Editing a minibinder against an Alistipes Arm DNA-binding domain-containing protein

The target is an Arm DNA-binding domain-containing protein from Alistipes.

Target sequence, possibly one domain of the protein: MKRTTFSVVFFCKKTKLTKKGTAPIYARITTSGRSTEIYTQCRIEPEHWNQRLERCMLRDPVSTQINGILATYRTNILAAYG

Starting binder sequence: MPLSEERTDKLLRKIRSFTRAFARLVEEQEEEGGEGRVTNEAFLIAHSRMLARIIRSFAEEEEEQ

All structures and binding changes here are computed predictions, not measurements.

1. Does T8L+E35W improve binding to the target? No, predicted binding is worse. Binder Thr8 originally rests against target Thr31, Ser32 and Arg34, while binder Glu35 forms a salt bridge with target Lys20. The candidate cannot be placed reliably, so crowding by leucine and loss of the charge pair are only possible causes. The starting design remains the incumbent, the best so far and the basis for the next candidate.

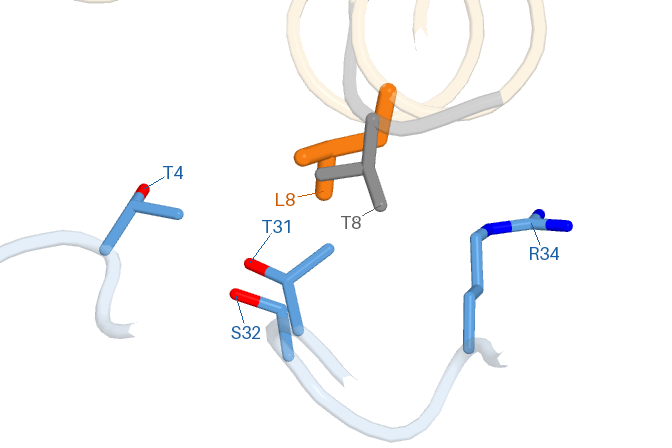
T8L beside target Thr31, Ser32 and Arg34, with the old side chain gray, the new one orange and target residues blue. Dashes in these pictures mark polar contacts in a single prediction; some don't hold up in repeat predictions, and the text doesn't count them.

2. How would M1Q+P2E+T8A+R37Y change the interaction? It likely wouldn't change the predicted strength. Binder Tyr37 gives up arginine's salt bridges to target Glu45 and Asp60, but keeps the backbone hydrogen bond to Arg43, still lies against Ile44 and Val62, and hydrogen-bonds to Glu45. These contacts may compensate for the missing charge.

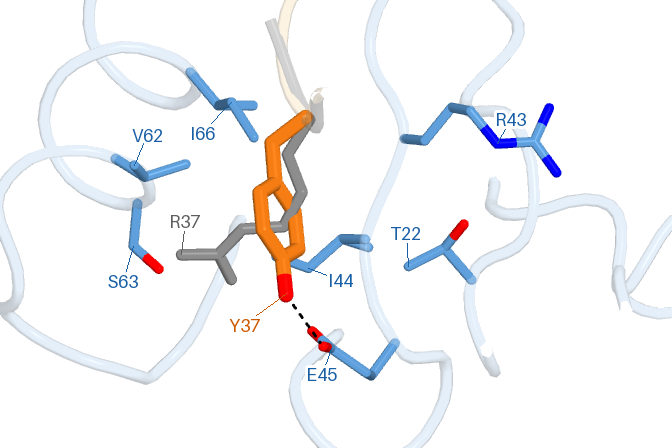
R37Y among target Arg43, Ile44, Glu45 and Val62.

3. With L3M+T8Y+D9E+L12K, would the binder hold the target more firmly? No, far less firmly, by prediction. In the incumbent, Leu12 nestles against target Thr31, Arg34, Ser35 and Thr36. No dependable arrangement emerges for the candidate, but burying a charged lysine there, near a bulky new tyrosine, is plausibly costly.

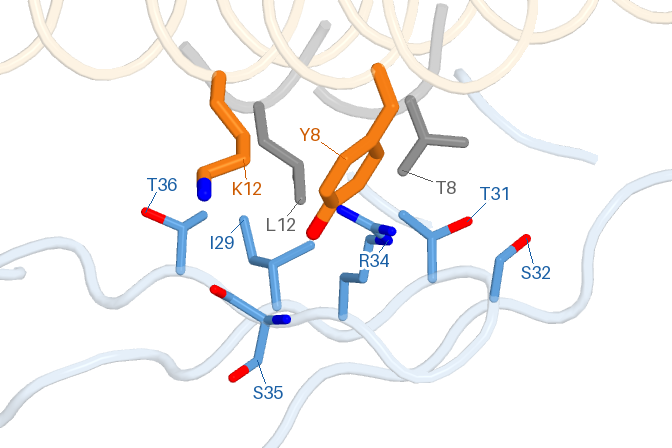
T8Y and L12K near target Thr31, Arg34, Ser35 and Thr36.

4. Is L12A+E35G+G36I+R37E deleterious to binding? Yes, it is predicted to be severely so, and the candidate's placement is uncertain. Binder Arg37 pairs with target Glu45 and Asp60, which would probably repel a glutamate. The edits also remove most of binder Leu12's side chain and Glu35's charge, so the blame cannot be assigned to one site.

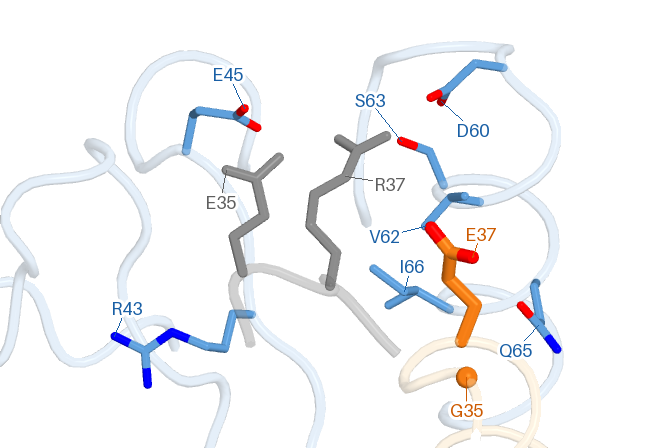
R37E and E35G overlaid on the incumbent's pose, with target Arg43, Glu45 and Asp60.

5. Does I15N+R37V improve binding? No, modelled binding is much worse, with no trustworthy bound structure. Valine can offer neither the reach nor the salt bridges of binder Arg37. Binder Ile15 only grazes target Ile29, Thr36 and Ile38, but a polar asparagine may be ill suited to that largely nonpolar patch.

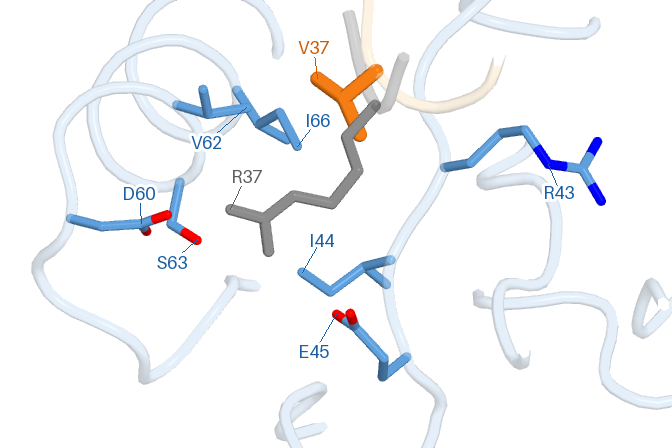
R37V overlaid on the incumbent's pose, with target Ile44, Glu45, Asp60 and Val62.

6. How would R16E+R37L+E41Q+S48K change the interaction? It is expected to weaken it greatly. Besides removing binder Arg37, the edits replace binder Glu41 and Ser48, which hydrogen-bond to target Gln65 and Asn76 respectively. A long lysine may not fit where serine meets target Tyr73, though the candidate's position is too uncertain to tell.

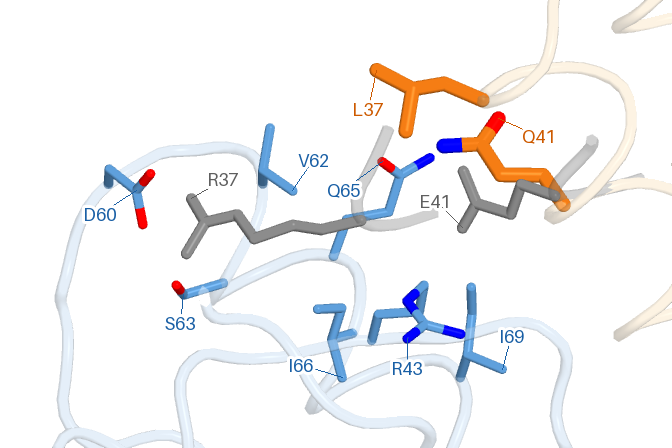
R37L and E41Q overlaid on the incumbent's pose, with target Asp60, Val62, Gln65 and Ile69.

7. With M1Q+F22L+A23Q+A59I, would the binder hold on more firmly? Yes, more firmly in the prediction. Binder Ile59, on the second helix, meets target Tyr81 as alanine did, perhaps offering the ring more nonpolar surface. The binder also shifts: its Val38 takes over from Arg37 the backbone hydrogen bond to target Arg43, and its Gly36 bonds to target Thr22. No edit is tested alone, and all four pass into the new incumbent.

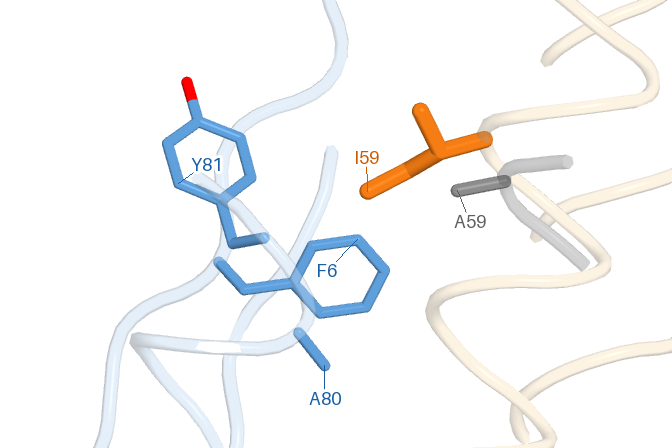
A59I beside target Phe6, Ala80 and Tyr81.

8. Is G36E+R49Q deleterious to binding? Yes, predicted binding falls. In the binder's loop, Glu36 loses glycine's backbone hydrogen bond to target Thr22, and the bond to target Arg43 moves back from binder Val38 to Arg37. Binder Gln49 merely brushes target Asn76. The loop may benefit from glycine's flexibility.

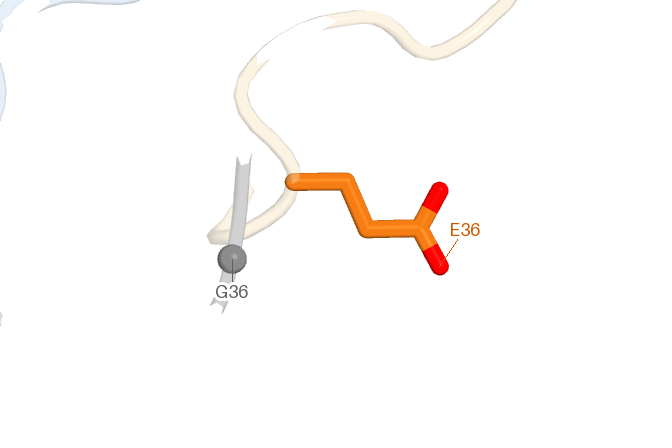
G36E with the old binder overlaid on the new pose and no target residue near enough to draw.

9. Does Q23T+E41Q improve binding? No, it makes computed binding worse. Binder Thr23 stays at the fringe of target Tyr39 and Gln41, as glutamine did. Binder residue 41 trades contact with target Ile69 for a hydrogen bond to Gln65, while the binder's loop loses backbone bonds to target Thr22 and Arg43. Those losses may outweigh the gain.

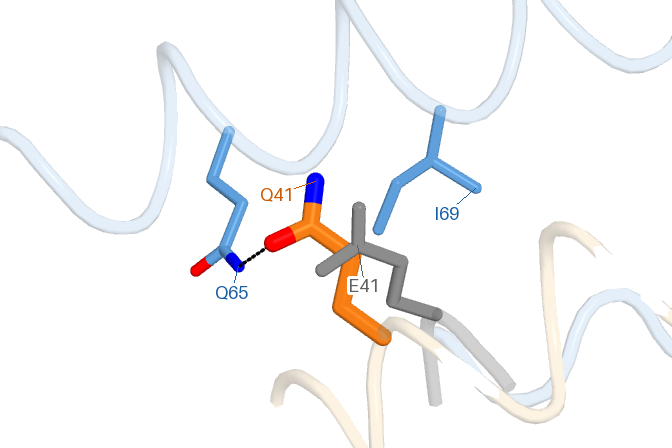
E41Q beside target Gln65 and Ile69.

10. How would T8A+D9E+T19S+L22F change the interaction? It is predicted to strengthen it. Binder Ala8 retains contact with target Thr31, binder Glu9 keeps the salt bridge to target Arg34, and the restored binder Phe22 reaches target Gln41. Binder Leu12 and Ile15 gain contact with target Ile29 and Ile38 respectively, suggesting that smaller side chains at 8 and 19 let the first helix settle against the target's strands. This candidate becomes the incumbent.

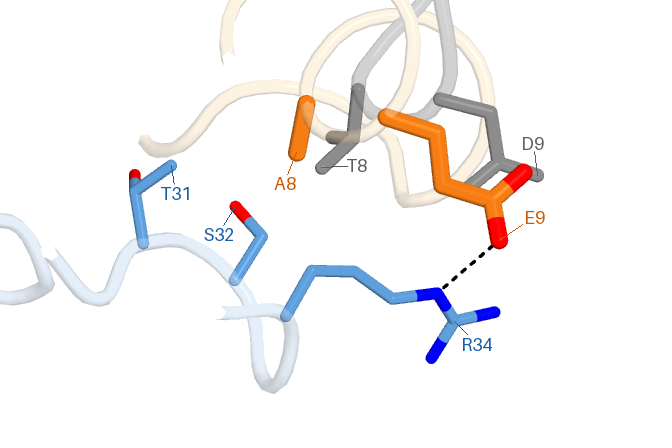
T8A and D9E beside target Thr31, Ser32 and Arg34.

11. With Q1M+L12A+S48E+R56S, would the binder grip more firmly? No, its predicted grip is far weaker, and no reliable complex emerges. Alanine probably cannot fill binder Leu12's place against target Ile29, Thr31 and Arg34 through Thr36. Binder Ser48 and Arg56, which hydrogen-bond to target Asn76 and the Ala80 backbone, are also replaced, so several losses may add up.

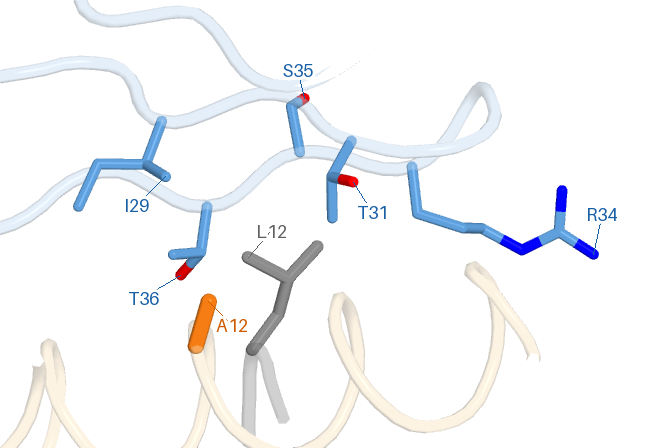
L12A overlaid on the incumbent's pose, with target Ile29, Thr31, Arg34 and Thr36.

12. Is S4A+L11S+I15V+F22Y deleterious to binding? Yes, strongly so in the model. Binder Val15 only skims target Ile29 and Ile38, where isoleucine sits snugly. Binder Ser11 loses leucine's light touch on target Phe6, and binder Tyr22 loses phenylalanine's contact with target Gln41. Thinning the first helix's nonpolar face is a likely cause.

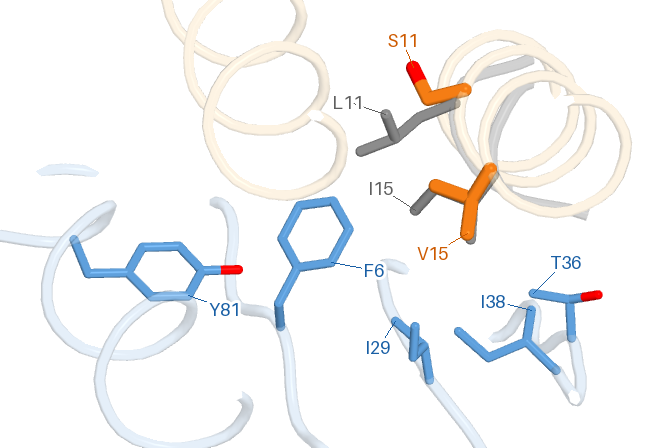
I15V and L11S near target Phe6, Ile29 and Ile38.

13. Does L12F+Q23M+E41D+H47K improve binding? No, predicted binding is worse. Binder Phe12 keeps leucine's partners and adds target Thr30, and binder Asp41 hydrogen-bonds to target Gln65. Binder Lys47 bonds to target Gln41 and the Tyr39 backbone but loses histidine's packing and hydrogen bond with Tyr73. That pairing of rings may be worth more than the new contacts.

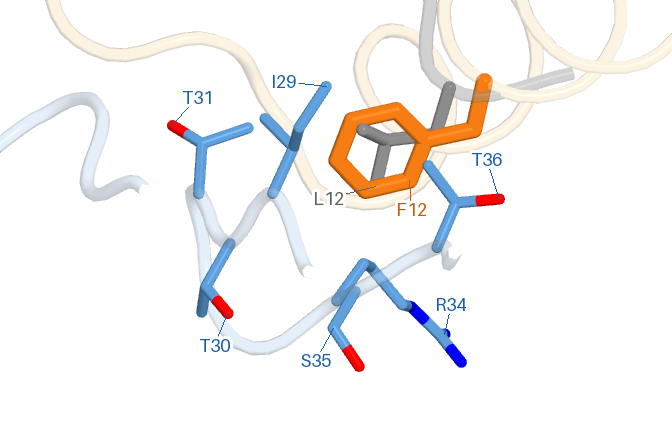
L12F among target Ile29, Thr30, Thr31 and Arg34.

14. How would E35K+A52I change the interaction? It would weaken it, according to the model. Binder Lys35 puts a positive charge near target Lys20 and Arg43 and hardly engages either, which suggests repulsion. Binder Ile52 still meets target Asn76, but binder Ser48 loses its hydrogen bond to that residue, and binder Ile55 loses contact with target Tyr81.

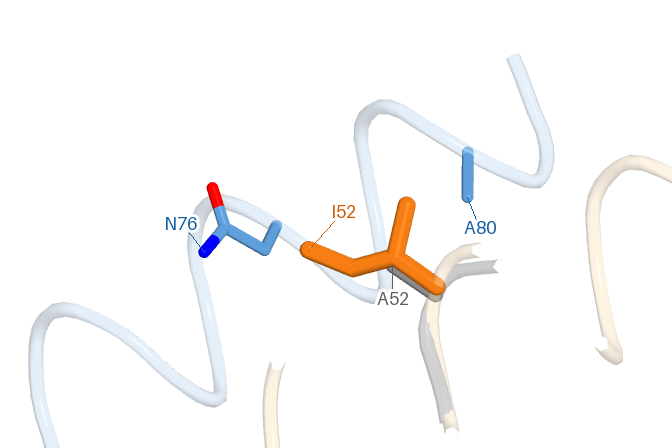
A52I beside target Asn76 and Ala80.

15. With L44N+A52Y+R56I+E63Y, would the binder hold on more firmly? No, the predicted hold is about as firm as before. Binder Asn44 adds hydrogen bonds to target Tyr73 and the Thr40 backbone, and binder Tyr52 extends to target Ala79 and Ala80, so bulk can fit there. Binder Ile56, however, loses arginine's bond to the target's Ala80 backbone. Gains and losses may cancel, and the incumbent stays.

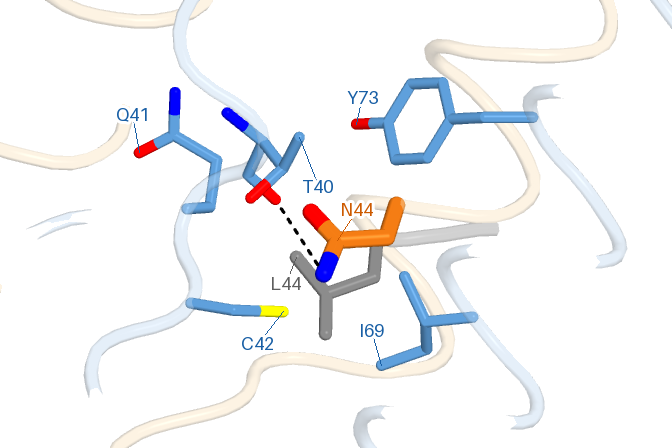
L44N among target Thr40, Gln41, Ile69 and Tyr73.

16. Is L3S+S4Q+F22T+I55V deleterious to binding? Yes, the computed loss is large. Binder Val55 still touches target Ala80 and Tyr81 but falls short of Ile77. Binder Thr22 loses contact with target Gln41, and binder residue 3 loses its backbone bond to target Ser32. Shortening several nonpolar side chains together probably loosens the fit.

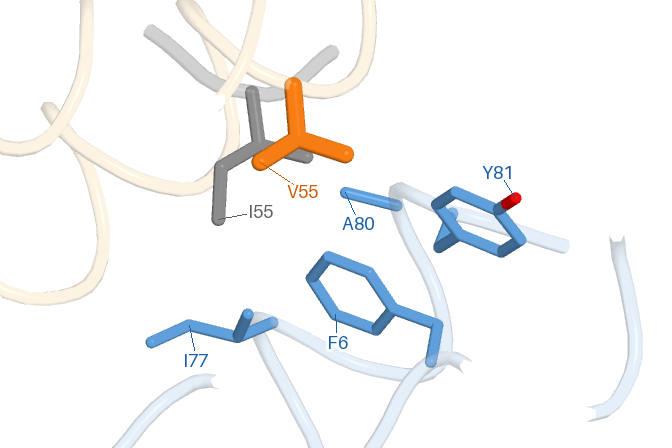
I55V among target Phe6, Ile77, Ala80 and Tyr81.

17. Does V26L+I59F improve binding? No, it makes modelled binding worse. Binder Leu26 meets target Gln41 more fully than valine does, and binder Phe59 stays against target Tyr81. Yet binder Leu12 and Ile15 lose contact with target Ile29 and Ile38 respectively, so the added bulk may unseat the first helix.

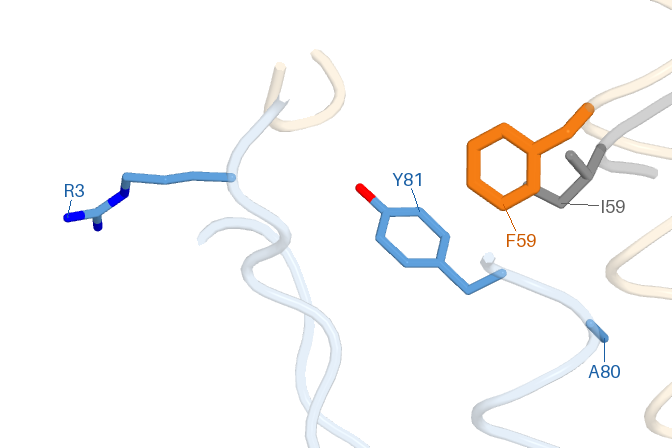
I59F beside target Arg3, Ala80 and Tyr81.

18. How would L44A+L51Q change the interaction? It is expected to strengthen it. Binder Ala44 keeps leucine's contacts with target Gln41 and Ile69, while binder Gln51 lies against target Ile38, which leucine only grazed. Binder Gln23 gains a hydrogen bond to target Gln41, and binder Glu41 and His47 reach target Ile69 and Ile38 respectively. The smaller residue at 44 may allow a closer approach, though neither edit is isolated. Both enter the incumbent.

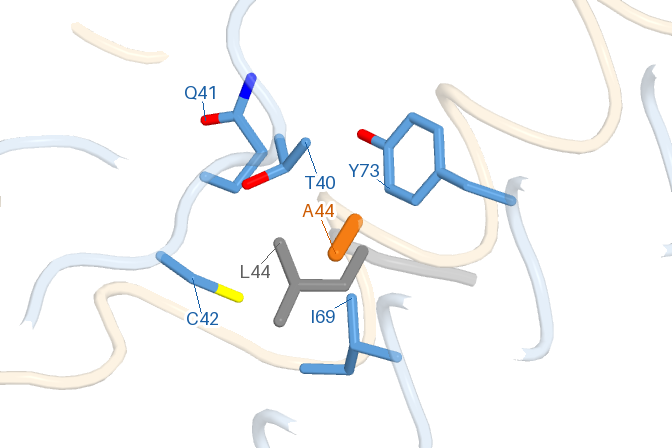
L44A among target Thr40, Gln41, Ile69 and Tyr73.

Candidate 18 is the best overall and is predicted to bind far better than the start. It carries M1Q+T8A+D9E+T19S+A23Q+L44A+L51Q+A59I, with position 22 back to its original phenylalanine.

Final binder sequence: QPLSEERAEKLLRKIRSFSRAFQRLVEEQEEEGGEGRVTNEAFAIAHSRMQARIIRSFIEEEEEQ

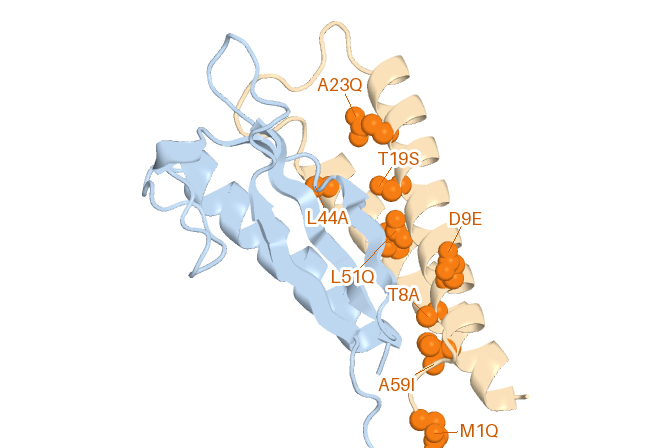
The whole final complex, with the target pale blue, the binder pale orange and side chains that differ from the start as orange spheres.

Because every candidate combines edits, the target's preferences at single positions are inferences. On the binder's first helix, the predictions favor leucine at 12 against the target's strands, isoleucine at 15, small residues at 8 and 19, an acid at 9 for target Arg34, and glutamine at 23 for target Gln41. In the binder's loop, they favor glutamate at 35 for target Lys20, glycine at 36, and arginine at 37 for target Glu45 and Asp60, although tyrosine appears tolerable there.

On the second helix, they favor glutamate at 41 and alanine at 44 against target Ile69, histidine at 47 and serine at 48 for target Tyr73 and Asn76, and glutamine at 51 against target Ile38. Isoleucines at binder positions 55 and 59 suit the nonpolar patch around target Tyr81.

The binder edits to avoid, judging by the candidates with weaker predicted binding, are bulk at 8, replacement of Leu12, loss of the acid at 35, acidic or aliphatic residues at 37, long charged residues at 48, and shortening of Ile15 or Ile55.